Designing a minibinder against an LRAT domain-containing protein

The target was an LRAT domain-containing protein from perching birds (Passeriformes), possibly a single domain of it. The site took in several strands, the neighbouring helices and the loops around them.

Target sequence: MHIPDMKDDKGDPKPGDLIEIKRGHDAHWALYVGDGYVIHVTPVDEGVASLAAESETSLIMKVKMEHLREVAGDDSWAVNNKYDQNCTPLPLNEIIWRAERCIGKDIVYDVFDFKSDDFVRKLRYGGQVSGTG

Starting minibinder, 92 residues: MLLIPVFADDEEYILYIDEKGKLVSIEALNPHKYYSDEEEVKKAYEELLERIKKLSKSKREKVIKRLEKIIERAEKEGYKMDQLKKDVEKLR

Folding the sequences together gives this model.
């Protein structure tokens, strides 16, 4: 059975929800942790350096907790727990605990393996989606 | 602190390495399990290295090459990777 329906309660996120923020052709993803705050990753060396580093094969991302309003700015956003169709979320306290343990830490990714929802997807579902993605 | 995803075939792990290069904790993602006790971390890490060592030569070389790229990038950011570098060389 395949049910592609997703929760789309703009302005009504609950802790543990994945937030999709629309940024032109790409999306930015964050995990809602309550009281207007999200946890997400951003590159440590954003901006023009990424164009000059076309030979770079690795990316370091910083885990941050920021207010959703600040992260989204003028971009639209929505709750999008799209993997719920195929995966069961981890217990809420585990999702939040793991997210909080990551705040302020760096994660290194291979540029060719990186997907924009990797961090938050693994927070919500663990390893359930890595093999069938 | 630096988190390093590592794939041993289809199994994903995350290494938590502090600024001095010490492995502080390790997380297995399928099934999900988090190790933070020093003896448990050491045992889980040794098991991960053994899994990588048992991979076919081509798969093991892929893992090694990916880790070498990650280590190089982390050193440019100021992280100390000496111990992980030594462990990766032993996989070759």
């Amino acid at each position: 059975m395949h049910i592609p329906d997703m929760k789309d309660d703009k302005g009504d996120p609950k802790p543990g929800d994945l937030i999709e923020i629309k940024r032109g052709h790409d999306a930015h993803w964050a995990l809602y942790v309550g009281d207007g705050y999200v946890i997400h990753v951003t590159p440590v060396d954003e901006g023009v350096a990424s164009l000059a580093a076309e030979s770079e094969t690795s990316l370091i991302m910083k885990v941050k907790m920021e207010h959703l309003r600040e992260v989204a700015g003028d971009d639209s956003w929505a709750v999008n727990n799209k993997y719920d169709q195929n995966c069961t979320p981890l217990p809420l306290n585990e999702i939040i605990w793991r997210a909080e343990r990551c705040i302020g830490k760096d994660i290194v990714y291979d540029v060719f393996d990186f997907k924009s929802d990797d961090f938050v997807r693994k927070l919500r579902y663990g390893g359930q989606v890595s093999g069938t993605g | 602190m630096l988190l390093i995803p590592v794939f041993a075939d289809d199994e994903e792990y995350i290494l938590y390495i502090d600024e001095k290069g010490k492995l502080v904790s390790i997380e297995a993602l399928n099934p999900h399990k988090y190790y933070s006790d020093e003896e448990e971390v050491k045992k889980a890490y040794e098991e991960l290295l053994e899994r990588i060592k048992k991979l076919s030569k081509s798969k093991r070389e892929k893992v090694i090459k990916r880790l070498e790229k990650i280590i190089e990038r982390a050193e440019k950011e100021g992280y100390k990777m000496d111990q992980l570098k030594k462990d990766v060389e032993k996989l070759r």

At the start, the binder's first strand paired with the target strand K105 to D110, through backbone hydrogen bonds from binder M1 and L3. On one side, binder E12 and E27 formed salt bridges with target K122 and R98. On the other, R66 and R73 in the binder's second helix bridged to target D113 and D45.

All structures and binding outcomes here were computed, not measured. Each design was made by swapping binder residues in the best design so far.

The first design, L3V/S25N, had much lower predicted affinity than the start, and could not be placed reliably on the target. Binder L3 had rested against target K105 and I107, while S25, in the third strand, had only grazed target R101. Neither swap could be blamed separately, and both were dropped.

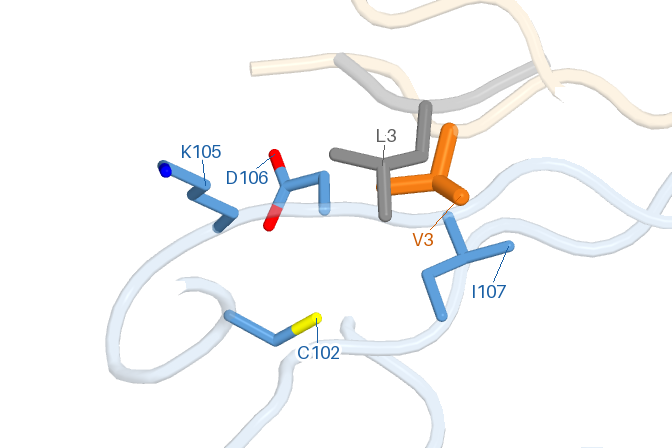
L3V overlaid on the earlier pose near target C102, K105, D106 and I107, with the old side chain gray, the new one orange and target residues blue. Only one of the repeated predictions is pictured each time, with dashes for its possible hydrogen bonds; the text follows the consensus of the predictions, so the two can differ.

I4M, in the first strand, lowered predicted affinity sharply. Binder I4 had lain against target V108, and with methionine no dependable binding mode emerged. Branched isoleucine favors strands, so the more flexible methionine may have supported the pairing less well.

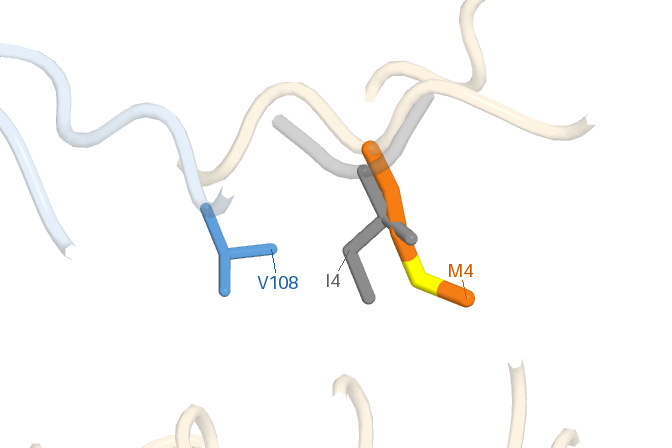
I4M beside target V108.

L2D/I70F was predicted to be very harmful. Binder L2 in the first strand and I70 in the second helix had both touched target V108, and L2 also met target D106. The variant had no trustworthy placement. Repulsion between the new aspartate and D106 was one possible cause, and crowding by phenylalanine another.

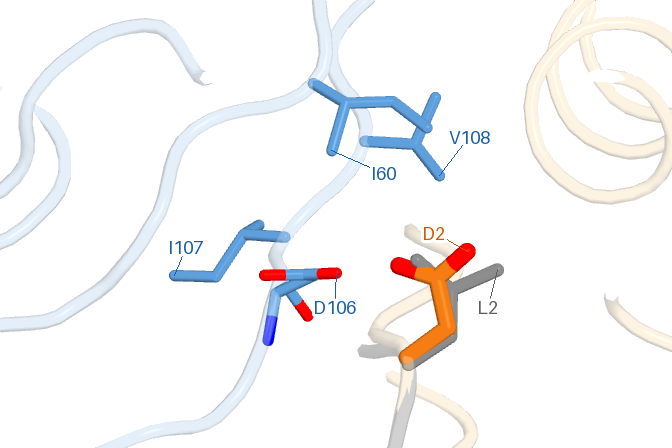
L2D overlaid on the earlier pose, with target I60, D106, I107 and V108.

With L3F/E27M, predicted affinity was lower. The binder settled in a different pose: F3 met target L59 and F114 instead of pairing with the strand, and M27, in the third strand, met target P43 instead of bridging to R98. Either the added bulk or the lost charge could have displaced it.

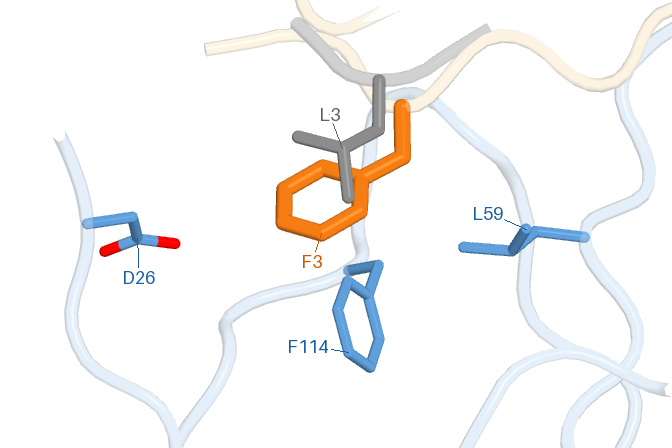
L3F with target D26, L59 and F114, the old binder overlaid on the new pose.

F7V was predicted to be harmless but brought no gain, so the start remained the best design so far. Binder F7, further along the first strand, had only brushed target K122, and valine made no lasting contact. The ring apparently contributed little.

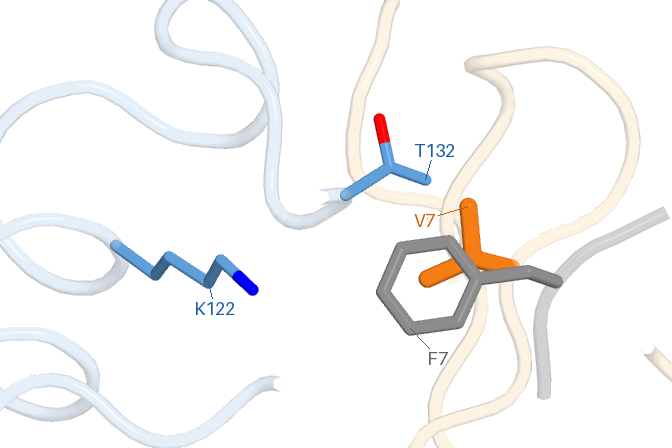
F7V near target K122 and T132.

Predicted affinity was far lower for L3K/P5L, which found no convincing position on the target. Both first-strand residues had leaned on target I107, with binder P5 also reaching target Y109. A charged lysine may have suited this nonpolar surface poorly, though the leucine could have shared the blame.

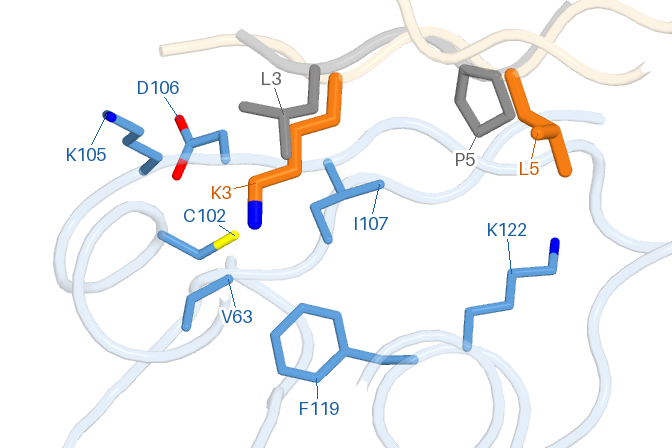
L3K/P5L overlaid on the earlier pose, with target residues including C102, I107 and F119.

I14W/N30G had higher predicted affinity and became the best design so far. Binder I14, in the second strand, had made no consistent contact, whereas tryptophan reached target F119, K122 and L123. A broad ring suits such a patch of aromatic and aliphatic carbon. The loop residue G30 merely skimmed target G127, so the contacts pointed toward W14, although the swaps were never separated. Elsewhere, binder L29 gained contact with target G126 and R73 with V108, while binder L3 and I4 drew away from target K105 and V108.

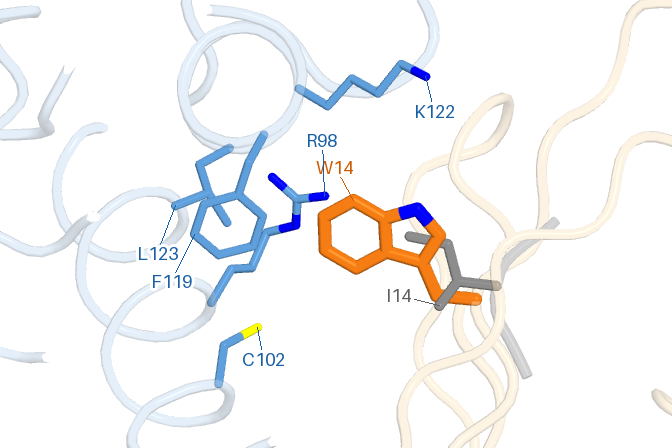
I14W among target R98, C102, F119, K122 and L123.

On that background, L3D/P5L was predicted to be strongly harmful. Binder L3 and P5 had both still touched target I107, and no reliable complex was modelled without them. Aspartate is a poor strand former and would have put a negative charge near target D106, but P5L again confounded the result.

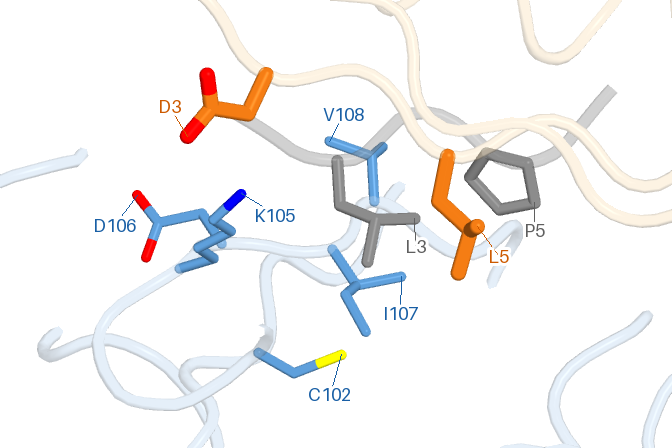
L3D/P5L with target C102 and the stretch from K105 to V108.

P5I/K69R was predicted to be helpful, and both swaps were carried forward. Binder I5 lay against target Y109, where proline had touched I107. In the second helix, R69 kept the lysine's contact with target T57 and its salt bridge to D110. Binder E12 also gained contact with target S130, and Y79 with D106. Isoleucine may have made a more regular strand, or arginine a better partner for the aspartate, but their shares could not be told apart.

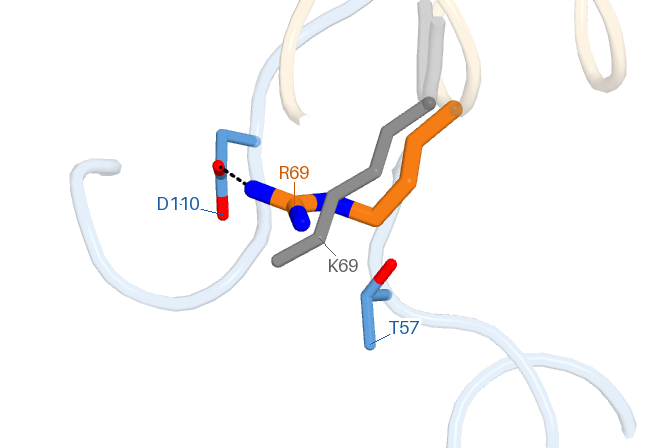
K69R beside target T57 and D110.

R66N/K76Y, both in the second helix, gave much lower predicted affinity. Binder R66 had touched target D110 and bridged to D113, while K76 had bridged to target E56. Asparagine hardly reached the aspartates, and tyrosine held no stable contact. Losing positive charges opposite these acids probably outweighed a new hydrogen bond from binder R73 to the backbone of target S58.

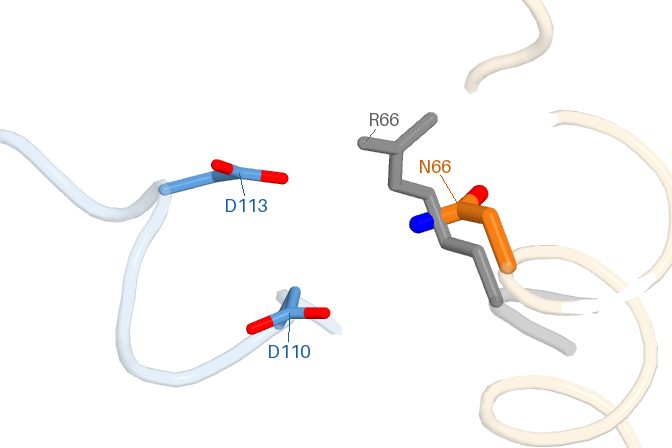
R66N beside target D110 and D113.

For L3P/R69T, predicted affinity fell steeply, and the binder's placement became uncertain. Binder L3 had hydrogen bonded to the backbone of target D106, and proline has no amide hydrogen to donate. Threonine, short and neutral, could not replace the salt bridge from binder R69 to target D110. Either loss might have been enough.

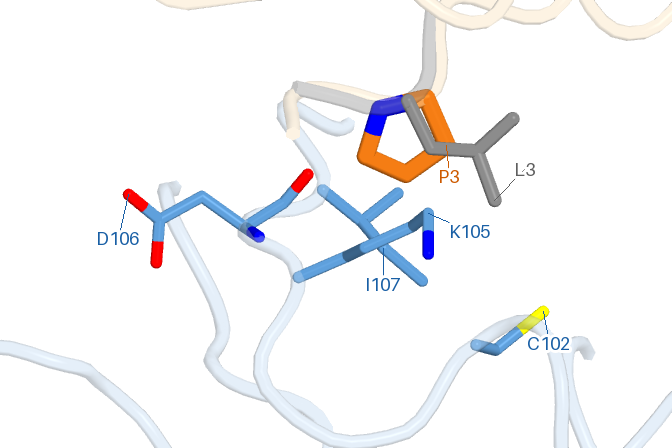
L3P overlaid on the earlier pose, with target C102, K105, D106 and I107.

G30L/H32D left predicted affinity about the same and was not kept. In this binder loop, L30 made fuller contact with target G127, and D32 stayed against target L90 while adding a salt bridge to R98. The contacts did not explain why these additions brought no gain.

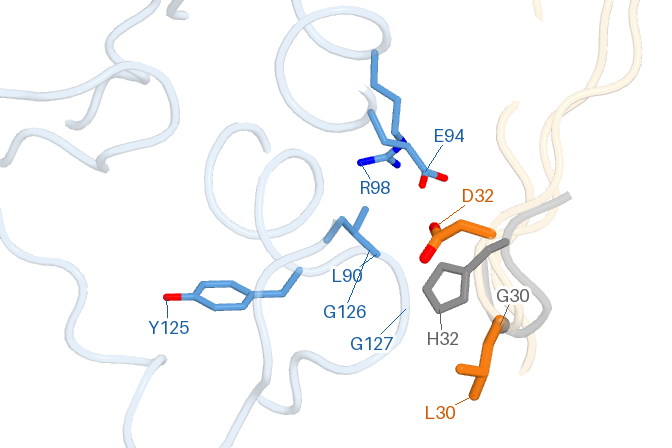
G30L/H32D with target residues including L90, E94, R98 and G127.

R66Q/R73M was predicted to be harmful. Binder Q66 lost the arginine's hold on target D110 and D113. M73 kept the contacts with target S58, I60 and V108 and added E56, so the likelier cost was the broken salt bridge, or the helix's reduced positive charge overall.

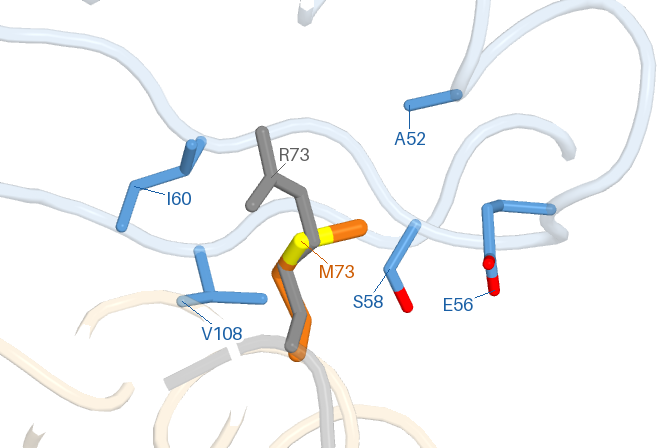
R73M among target A52, E56, S58, I60 and V108.

The single swap L2K made predicted affinity much lower and left no well-defined complex. Binder L2 had sat against target D106, so lysine might have seemed a natural partner. Together with the earlier design containing L2D, the result suggested that this position needed nonpolar contact more than a charge of either sign.

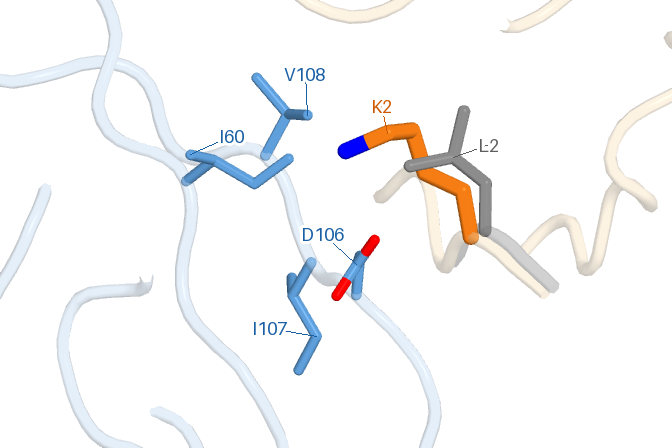
L2K overlaid on the earlier pose, with target I60, D106, I107 and V108.

Predicted affinity was higher with H32P, which became the best design so far. Histidine in this binder loop had touched target L90, and proline fitted against both L90 and R98. Binder W14 also reached target C102, and R73 hydrogen bonded to the backbone of target S58. Aspartate here, alongside G30L, had given no gain despite its salt bridge, so proline's shape and rigidity may have mattered more than charge.

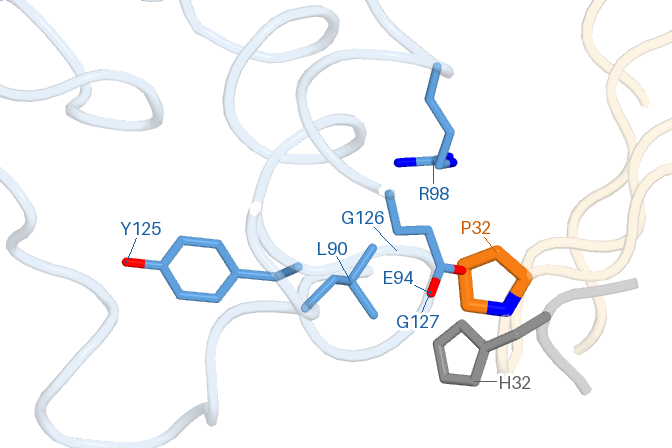
H32P with target L90, E94, R98 and the stretch from Y125 to G127.

L3V, this time alone, was predicted to be harmless, with no gain to carry forward. Binder V3 touched target K105 and I107 and hydrogen bonded to the backbones of D106 and V108. Its strand neighbours gained contacts too, and the bond to target S58 passed from binder R73 to R69. Valine was thus tolerated, and the earlier result for L3V/S25N may have reflected S25N or a less forgiving starting interface.

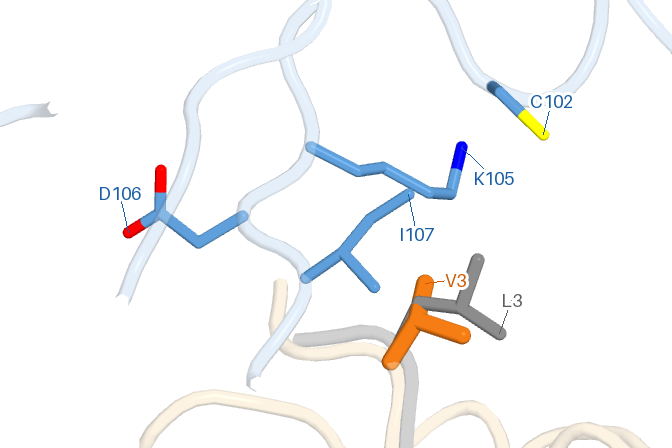
L3V beside target C102, K105, D106 and I107.

A74G, in the second helix, made little difference to predicted affinity and was not adopted. Binder A74 had only just reached target V108, and glycine made no steady contact. Binder L2 and L3 gained interactions with V108, perhaps offsetting any small cost of losing the methyl group.

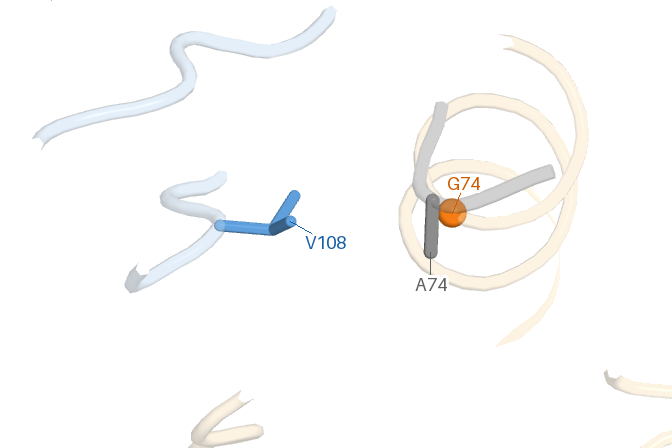
A74G near target V108.

The best design overall carried P5I/I14W/N30G/H32P/K69R. Its predicted affinity was far higher than that of the start, and its interface was modelled with confidence.

Final sequence: MLLIIVFADDEEYWLYIDEKGKLVSIEALGPPKYYSDEEEVKKAYEELLERIKKLSKSKREKVIKRLERIIERAEKEGYKMDQLKKDVEKLR

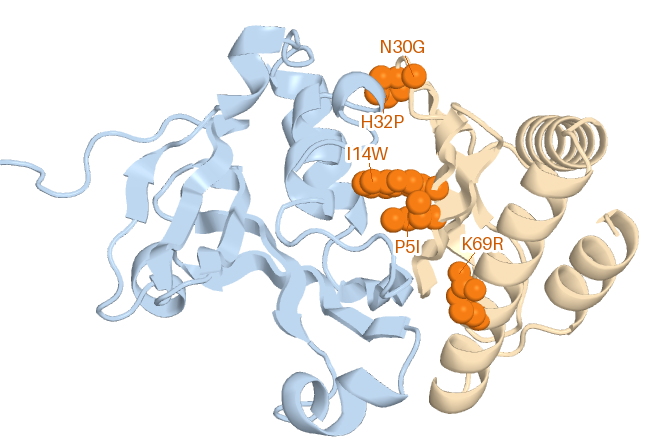
The whole final complex, with the target pale blue, the binder pale orange and side chains that differ from the start as orange spheres.

For this target, the predictions favored a first binder strand that paired with the backbone at target D106 and carried aliphatic side chains: leucine at position 2, leucine or valine at 3, and isoleucine at 4 and 5. Toward the target helices, they favored designs with a large aromatic residue at binder position 14, against target C102, F119, K122 and L123, and proline at 32, against target L90 and R98. Charges were complementary on both flanks, with binder E12 and E27 facing target K122, R98 and R101, and binder R66, R69 and R73 facing target D113, D110 and D45.

The predictions argued against a charge at binder position 2, methionine at 4, and removing positive charges from the target-facing side of the second helix. Charged residues, proline and phenylalanine at position 3 also looked unfavorable, though each was tried only with a second swap. Smaller side chains at the peripheral positions 7 and 74 were predicted to change little.